The target is a transposase IS4-like domain-containing protein from Actinomycetes.

Target sequence: MPWRALPPCFGISKSTAPGRLHEAVLHRLDDAGLIDVSRVVLDSAHVRAKKGGELTGPSPVDRGKPGSKMHILSDANGLPLVVGVSAGNTHDSEGLKPMVEGHQTRHDPHRGRYFKPERLHADKAYDRPDLHKWLRGKRIGVRIARKGIESSERLGRRRWVIERTMSWLSGYRRLSPRYERDHRNYLAFLGLAAAICCYKRYVRLTT

Starting nanobody, numbered sequentially along the chain: EVQLVESGGGLVQAGGSLRLSCVASGINANLKSMAWYRQPPGNERDWVATILGTFIDYADSVKGRFTVSRDNAKNTLYLQMNSLEPEDTATYYCWDLLRDIWGQGTLVTVSS

Predicted structure:
């Protein structure tokens, strides 16, 4: 199936009906000039899955308990552009391609390049030579941390904003812990949370 | 304290219509960020529709048949359900997204 962009073990909120709402809010933000994709930031966080289910697995950070990972790709200001979920035992770096492709293939088919990132920032969990090559092939600058010193520098700069977004999403009671066994139902909540985050930004900046 | 109370559920024949209401009580309750969910028997809750400010969207299975509206003077969110099918049988809930408050639900049964 050449038209499929996502591996079976990975879900993107944009493939659900609430993902359309998130995208509609993003288009309004873009029309107002409020999205900055000169730099995008990718990160992930563990989510305990109280009832297990699809896209869950034994989490190495939670004593093997069933869990998922929440993945966020943000703009330069921490605005969630794409959100996704994977099993808890899926390595963080497996999210890079689906998240970038989810961003590029779904945004405005007439103007898809307007969301094209100039650079992608991520921590050392995403430091794989094949991913560096892949990003360069898409003409996306690579700003993936390689050493602990770079991690400290990230905290004082743009990565701080994705930490705020990730913290808000991880602290939202509907998303953490995960109670939904059907991954599509969890993705619906995640997509709505992203839409709310974008809507709050839109209201704050336009009123 | 804001509370949500759904009403308008009942038994209806396939092809029929129902209008569900969700009344928000409490001082300064607002309906800017609301959703409808439904729980079919033996299943998890499924998303039906969301209204977020002026943004509205629907699940593909109900798009064109269901319409969300609100009356801010009455603090009431509505779900107009037309061309009902047996697959629409479920308990319907309204949800305040920002406050994370759910109503108790109202049962809709669609008979063939």
């Amino acid at each position: 199936m050449p038209w499929r962009a996502l591996p079976p073990c990975f879900g993107i909120s944009k493939s659900t009906a609430p993902g359309r709402l998130h995208e509609a809010v993003l288009h309004r933000l873009d029309d107002a000039g409020l999205i900055d994709v000169s730099r995008v930031v990718l990160d992930s966080a563990h989510v305990r899955a109280k009832k297990g289910g699809e896209l869950t697995g034994p989490s190495p950070v939670d004593r093997g308990k069933p869990g998922s990972k929440m993945h966020i790709l943000s703009d330069a200001n921490g605005l969630p552009l794409v959100v996704g979920v994977s099993a808890g035992n899926t390595h963080d770096s497996e999210g890079l391609k689906p998240m970038v492709e989810g961003h590029q293939t779904r945004h405005d088919p007439h103007r898809g390049r307007y969301f094209k990132p100039e650079r992608l920032h991520a921590d050392k969990a995403y430091d794989r030579p094949d991913l560096h090559k892949w990003l360069r092939g898409k003409r996306i600058g690579v700003r993936i941390a390689r050493k602990g010193i770079e991690s400290s520098e990230r905290l004082g700069r743009r990565r701080w904003v994705i930490e705020r977004t990730m913290s808000w999403l991880s602290g939202y009671r509907r998303l953490s812990p995960r109670y939904e066994r059907d991954h599509r139902n969890y993705l619906a909540f995640l997509g709505l949370a992203a839409a709310i985050c974008c809507y709050k930004r839109y209201v704050r900046l336009t009123t | 304290e804001v509370q949500l109370v759904e009403s308008g559920g009942g038994l209806v024949q396939a092809g029929g219509s129902l209008r569900l209401s969700c009344v928000a009580s409490g001082i300064n309750a607002n309906l800017k960020s609301m959703a409808w969910y439904r729980q079919p028997p033996g299943n998890e809750r499924d998303w039906v529709a969301t209204i977020l400010g002026t943004f509205i969207d629907y699940a593909d299975s109900v798009k064109g048949r269901f319409t969300v509206s609100r009356d801010n003077a009455k603090n009431t969110l509505y779900l107009q359900m037309n061309s009902l099918e047996p697959e629409d049988t479920a308990t319907y809930y309204c949800w305040d997204l920002l406050r994370d408050i759910w109503g108790q639900g109202t049962l809709v049964t669609v008979s063939s």

All structures and binding changes here are computed predictions, not measurements.

The first mutant was Leu52Phe + Ile101Arg. The binder's Leu52, in CDR2, rested against the target's Ala195 and Tyr199, while Ile101, in CDR3, had no steady contact. It came out far behind the starting design in the prediction. No reliable pose emerged, so neither substitution could be blamed.

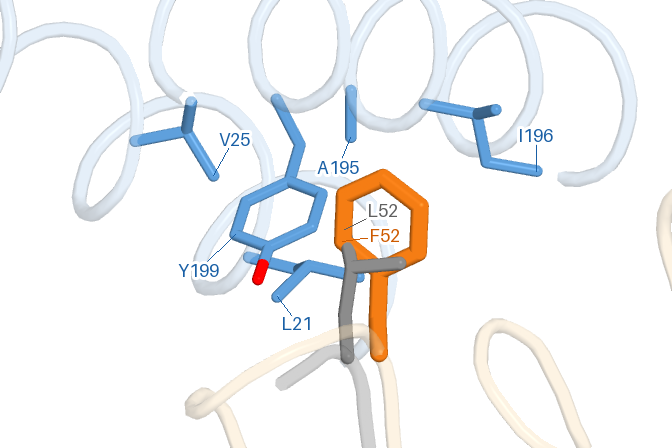
Leu52Phe near the target's Leu21, Val25 and Tyr199, with the old side chain gray, the new one orange and target residues blue. The close-ups each come from a single predicted structure, whose polar contacts are dashed; only those that persist from model to model count as bonds in the text.

Leu52Arg + Leu98Met changed the same CDR2 leucine, along with a CDR3 leucine that touched the target's Lys200. This pair also fell far behind, without a dependable pose. A charged arginine may be hard to accommodate on the largely nonpolar surface facing position 52.

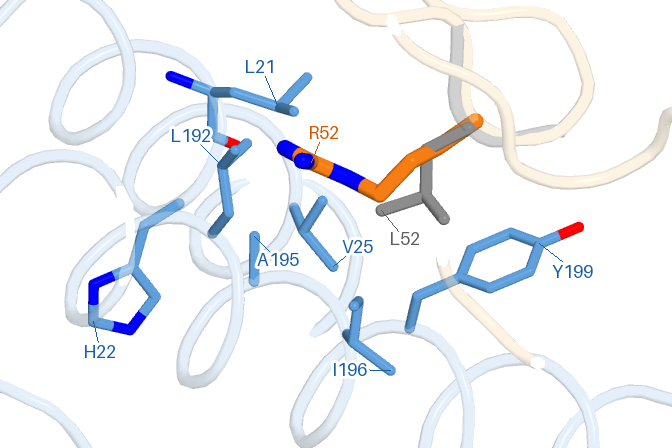
Leu52Arg laid onto the earlier pose, near the target's Leu21, Ala195 and Tyr199.

Thr54Asp + Asp57Glu altered two CDR2 residues. Thr54 only grazed the target's Arg28, while Asp57 formed a salt bridge with Arg20 and touched Leu21. The prediction put this mutant far ahead, making it the running best. Asp54 gained a salt bridge to Arg28, and the longer Glu57 kept its predecessor's contacts while also packing against Arg20. Matching both arginines with acids probably helped, though the two contributions could not be separated.

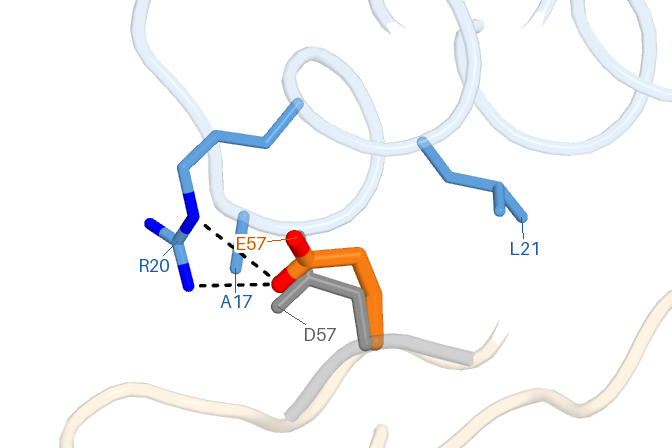
Asp57Glu beside the target's Ala17, Arg20 and Leu21.

Next came Phe55Asn + Glu57Asp. In CDR2, Phe55 lay across the target's Leu21, Ala24, Val25, Arg28 and Tyr199, and Glu57 paired with Arg20. The mutant landed far behind the running best, with no trustworthy pose. A small, polar asparagine seems a poor replacement for a ring covering so much surface, though the shorter acid may have contributed.

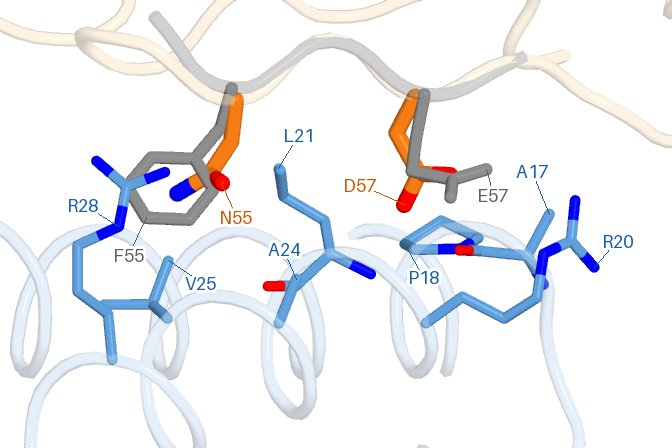
Phe55Asn + Glu57Asp laid onto the earlier pose, near the target's Arg20, Leu21, Val25 and Arg28.

Thr50Val + Leu52Glu replaced a CDR2 threonine touching the target's Leu21 and Leu192, and the leucine now against Ala195, Ile196 and Tyr199. It came out far behind, and the model could not place it confidently. Valine is about threonine's size, so burying a carboxylate among hydrophobic residues is the likelier problem.

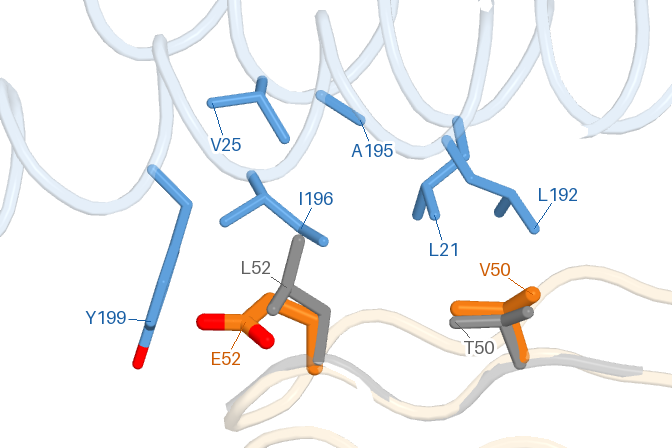
Thr50Val + Leu52Glu laid onto the earlier pose, near the target's Leu21, Leu192 and Ile196.

In Glu57Gln + Trp95Phe, the substitutions fell on the acid paired with the target's Arg20 and a CDR3 tryptophan touching Tyr172, Arg174 and Phe189. The prediction left it far behind, again with an uncertain pose. Glutamine cannot form a salt bridge and phenylalanine offers a smaller ring, and either could have mattered.

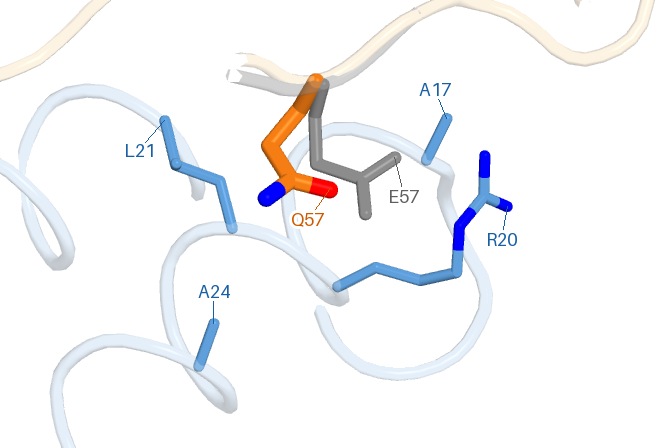
Glu57Gln laid onto the earlier pose, beside the target's Arg20 and Leu21.

Leu52Phe + Glu57Asp revisited the binder residues facing the target's Tyr199 and Arg20, respectively. This combination finished far behind. Both substitutions preserved their side chain's general character, and with no reliable pose, the contacts offered no explanation.

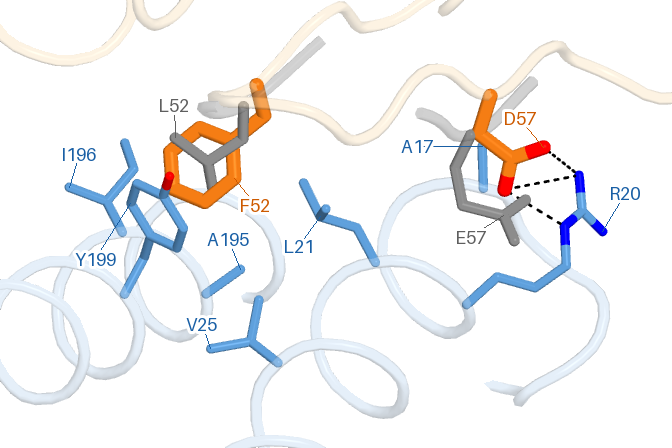
Leu52Phe + Glu57Asp with the target's Arg20, Leu21, Ile196 and Tyr199.

Phe55Val + Glu57Asp shrank both the ring over the target's Ala24 and Val25 and the acid at Arg20. It too was far behind and lacked a dependable pose. Valine is hydrophobic but may cover too little of the patch. Every mutant carrying Glu57Asp had fared badly, however, so the cause remained ambiguous.

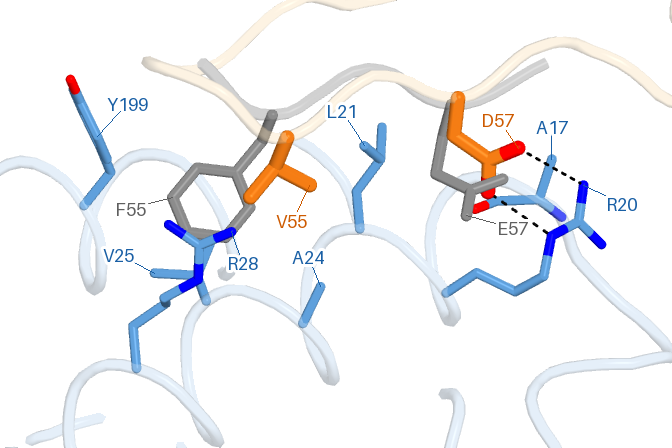
Phe55Val + Glu57Asp near the target's Arg20, Val25, Arg28 and Tyr199.

Ser33Gly + Ile101Arg changed a CDR1 and a CDR3 residue, neither in steady contact with the target. The mutant came out ahead in the prediction and became the running best. The new residues made no steady contacts either. Elsewhere, the binder's Asp100 gained packing on the target's Tyr172 and a hydrogen bond to the Arg173 backbone, while a few other contacts lapsed. An indirect effect on loop shape is plausible, but the contacts did not settle it.

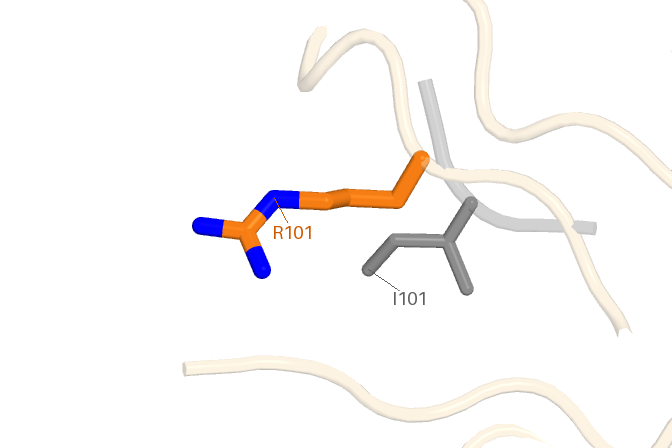
Ile101Arg, with no target residue near enough to be drawn.

Leu97Phe + Leu98Ile changed neighbors in CDR3. Leu97 touched the target's Ile196 and hydrogen-bonded to Tyr172 through its backbone, while Leu98 touched Lys200. The pair dropped far behind. Phe97 added Leu192 and Ile98 traded Lys200 for Ile196, but the pose shifted. In the binder's framework, Tyr37 lost the target's Leu192, and Glu44 lost Glu180 and its hydrogen bond to the Arg181 backbone. Extra bulk may have levered the framework away.

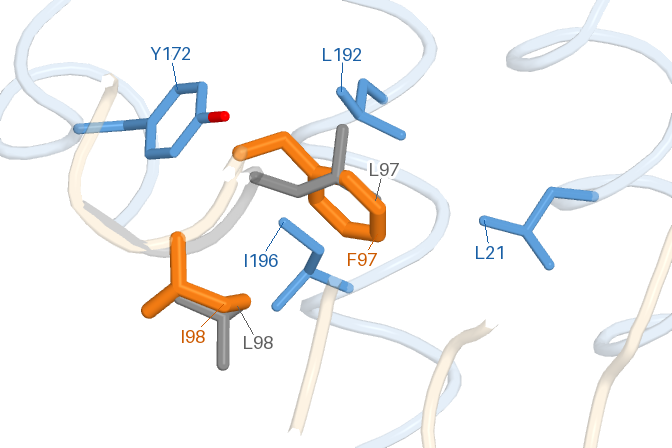
Leu97Phe + Leu98Ile with the old binder laid onto the new pose, near the target's Tyr172, Leu192 and Ile196.

Trp95Tyr + Leu97Ile replaced the tryptophan against the target's Tyr172 and Phe189 and the leucine against Ile196. The prediction placed it far behind. Tyr95 hydrogen-bonded to Tyr172 and still touched Phe189, and Ile97 kept the leucine's contacts, but the binder's Tyr37 again lost Leu192. The new hydrogen bond may have been poor compensation for tryptophan's broad face.

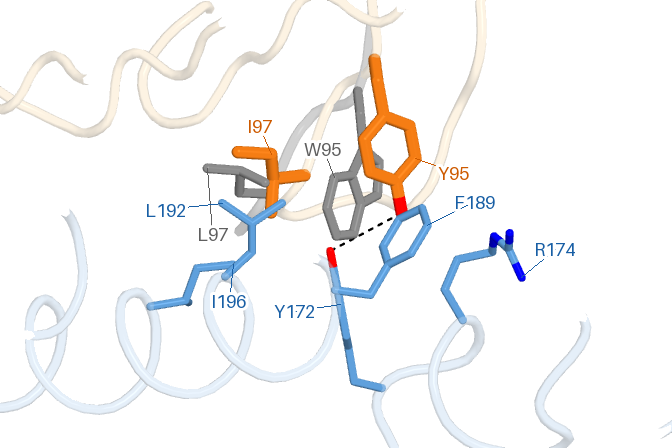
Trp95Tyr + Leu97Ile among the target's Tyr172, Phe189 and Ile196.

Ala59Tyr + Asp100Met combined a CDR2 alanine that brushed the target's Ala17 with the aspartate bonded to the Arg173 backbone. This mutant trailed far behind. Tyr59 found no steady partner, and Met100 packed on Tyr172 and Arg173 without the hydrogen bond. The binder's Tyr37 and Glu44 also lost contacts. This arginine-rich target loop probably suits an acid better than a nonpolar chain.

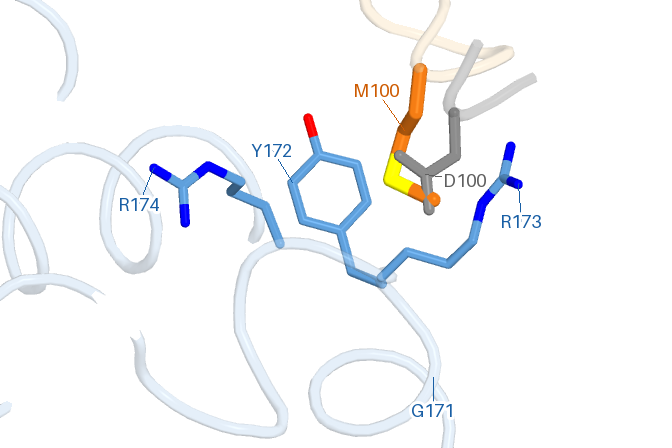
Asp100Met beside the target's Tyr172, Arg173 and Arg174.

Gly53Pro + Phe55Leu altered a CDR2 glycine that just reached the target's Tyr199, plus the ring spanning Leu21 to Tyr199. It came out behind, though not drastically. Pro53 packed on Tyr199, while Leu55 kept Leu21, Ala24 and Arg28 but lost Val25 and Tyr199. Leucine appeared to fill the ring's role only partly, and proline may also have constrained the loop.

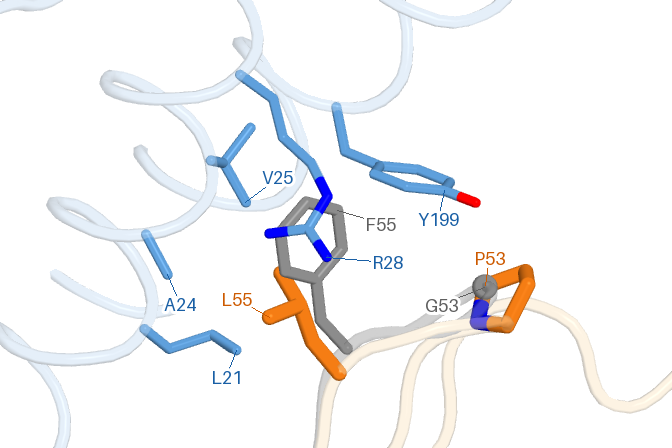
Gly53Pro + Phe55Leu against the target's Ala24, Val25, Arg28 and Tyr199.

Leu52His + Phe55Arg replaced two hydrophobic binder residues that both touched the target's Tyr199. The result was far behind, with no credible pose. Polar groups probably suit this patch poorly, and Arg55 would bring positive charge near the target's Arg28.

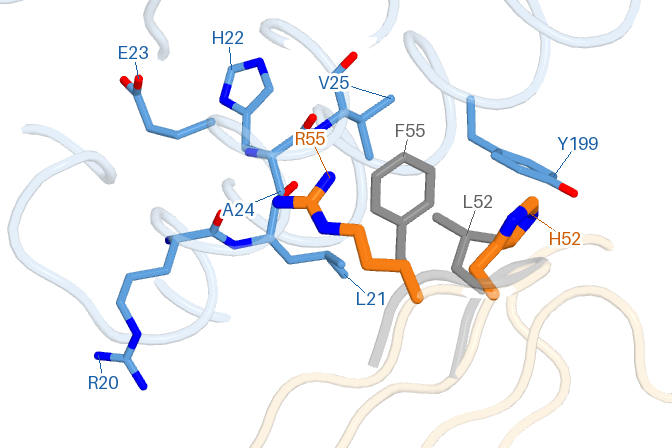
Leu52His + Phe55Arg laid onto the earlier pose, near the target's Leu21, Val25 and Tyr199.

Thr50Met + Gly53Met enlarged the threonine at the target's Leu21 and Leu192 and the glycine near Tyr199. In the prediction it fell far behind. Met50 additionally reached Ala17 and Pro18, and Met53 packed on Tyr199 and Tyr202, yet the binder's Tyr37 and Glu44 lost contacts. The longer side chains may have gained their packing at the framework's expense.

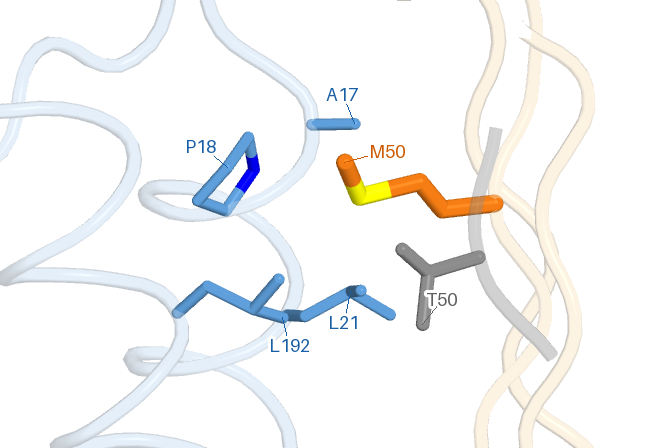
Thr50Met among the target's Ala17, Pro18, Leu21 and Leu192.

Phe55Val + Leu97Phe swapped the ring over the target's Ala24, Val25 and Arg28 and the leucine on Ile196. It ended up far behind. Val55 retained only Leu21 and Tyr199. Phe97 reached Leu192, and the same Tyr37 and Glu44 contacts vanished as in the earlier Phe97 mutant. Lost coverage and crowding could both have played a part.

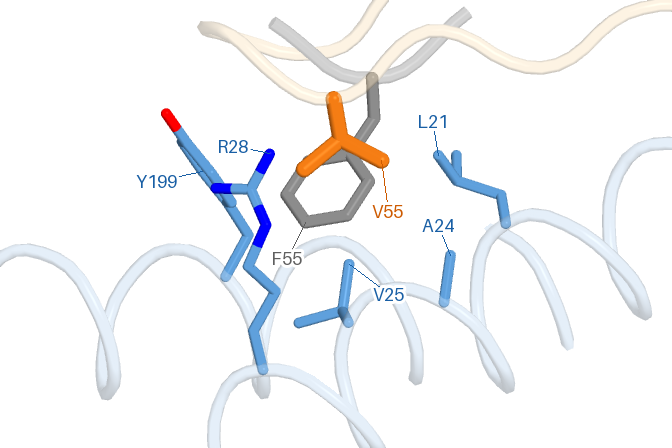
Phe55Val near the target's Leu21, Ala24, Val25, Arg28 and Tyr199.

Asn30Asp + Leu52Phe changed a CDR1 residue without steady contacts and a leucine that by now touched only the target's Tyr199. The mutant came out ahead and took over as the running best. Asp30 made no steady contact, but Phe52 packed against Leu21, Val25, Ala195, Ile196 and Tyr199, and the binder's Gly53 backbone gained a hydrogen bond to Tyr199. Fuller hydrophobic packing is the likely reason, although Asp30 was never tested separately. Phe52 had appeared in two mutants that fell far behind, so its value seems to depend on the surrounding sequence.

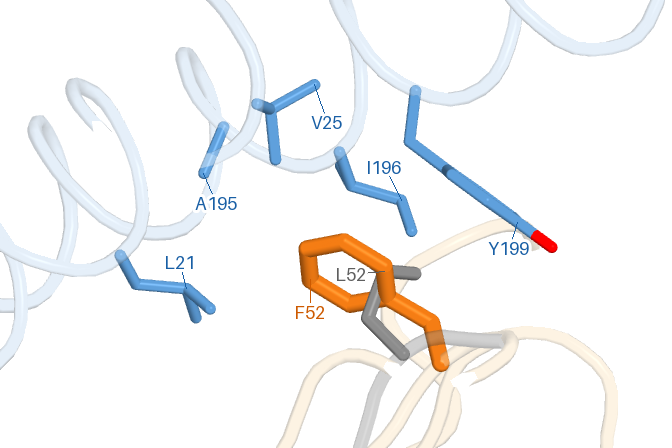
Leu52Phe among the target's Leu21, Val25, Ala195, Ile196 and Tyr199.

Asp54Trp + Leu98Ile replaced the acid paired with the target's Arg28 and the leucine touching Ile196 and Lys200. The prediction put it about level, and the running best stayed unchanged. Trp54 packed on Arg28 and Tyr202, while Ile98 kept only Ile196. Aromatic packing may have made up for the lost salt bridge.

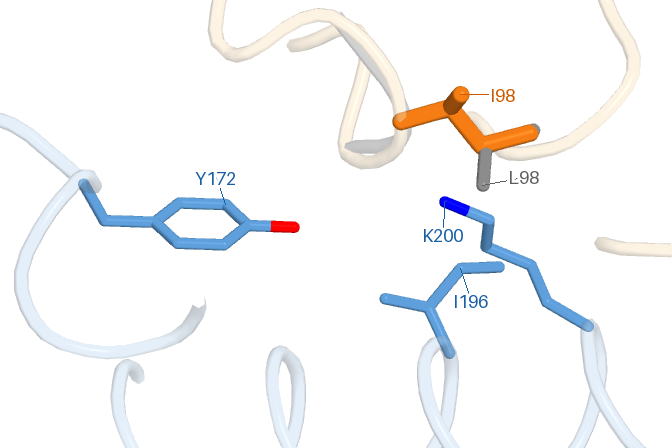
Leu98Ile near the target's Tyr172, Ile196 and Lys200.

The best design overall carried Asn30Asp + Ser33Gly + Leu52Phe + Thr54Asp + Asp57Glu + Ile101Arg. It came out far ahead of the starting nanobody in the prediction, with a confidently modelled interface.

Its sequence: EVQLVESGGGLVQAGGSLRLSCVASGINADLKGMAWYRQPPGNERDWVATIFGDFIEYADSVKGRFTVSRDNAKNTLYLQMNSLEPEDTATYYCWDLLRDRWGQGTLVTVSS

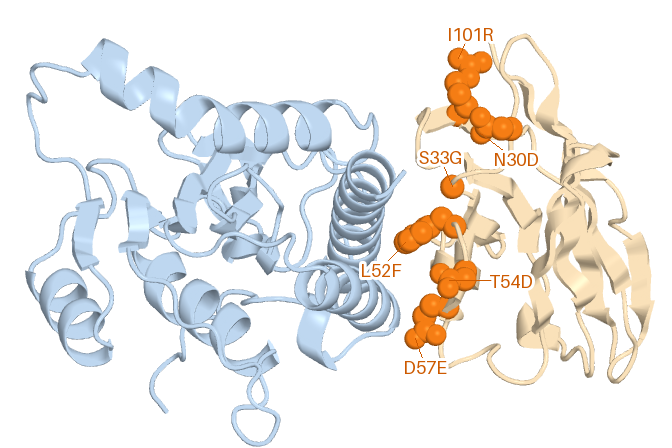
The final complex, with the target pale blue, the binder pale orange and side chains that differ from the start as orange spheres.

For this target, the predictions favor hydrophobic coverage of the helical surface around Leu21, Val25, Ile196 and Tyr199. The binder's Phe55 provides this, joined by Phe52 in the final sequence context, with small residues at 50 and 53. Acids suit the neighboring arginines: Glu57 for the target's Arg20, Asp100 for Arg173, and Asp54 for Arg28, where tryptophan also seemed tolerable. In CDR3, the predictions favor keeping Trp95 against the target's Tyr172 and Phe189, and Leu97 against Leu192 and Ile196.

They argue against polar or charged residues at binder positions 52 and 55, smaller side chains at 55 and 95, and added bulk at 50, 53 or 97, although all of these were tested in pairs. Extra packing was not favored when the binder's Tyr37 lost the target's Leu192 and its Glu44 loosened from the loop around Arg181.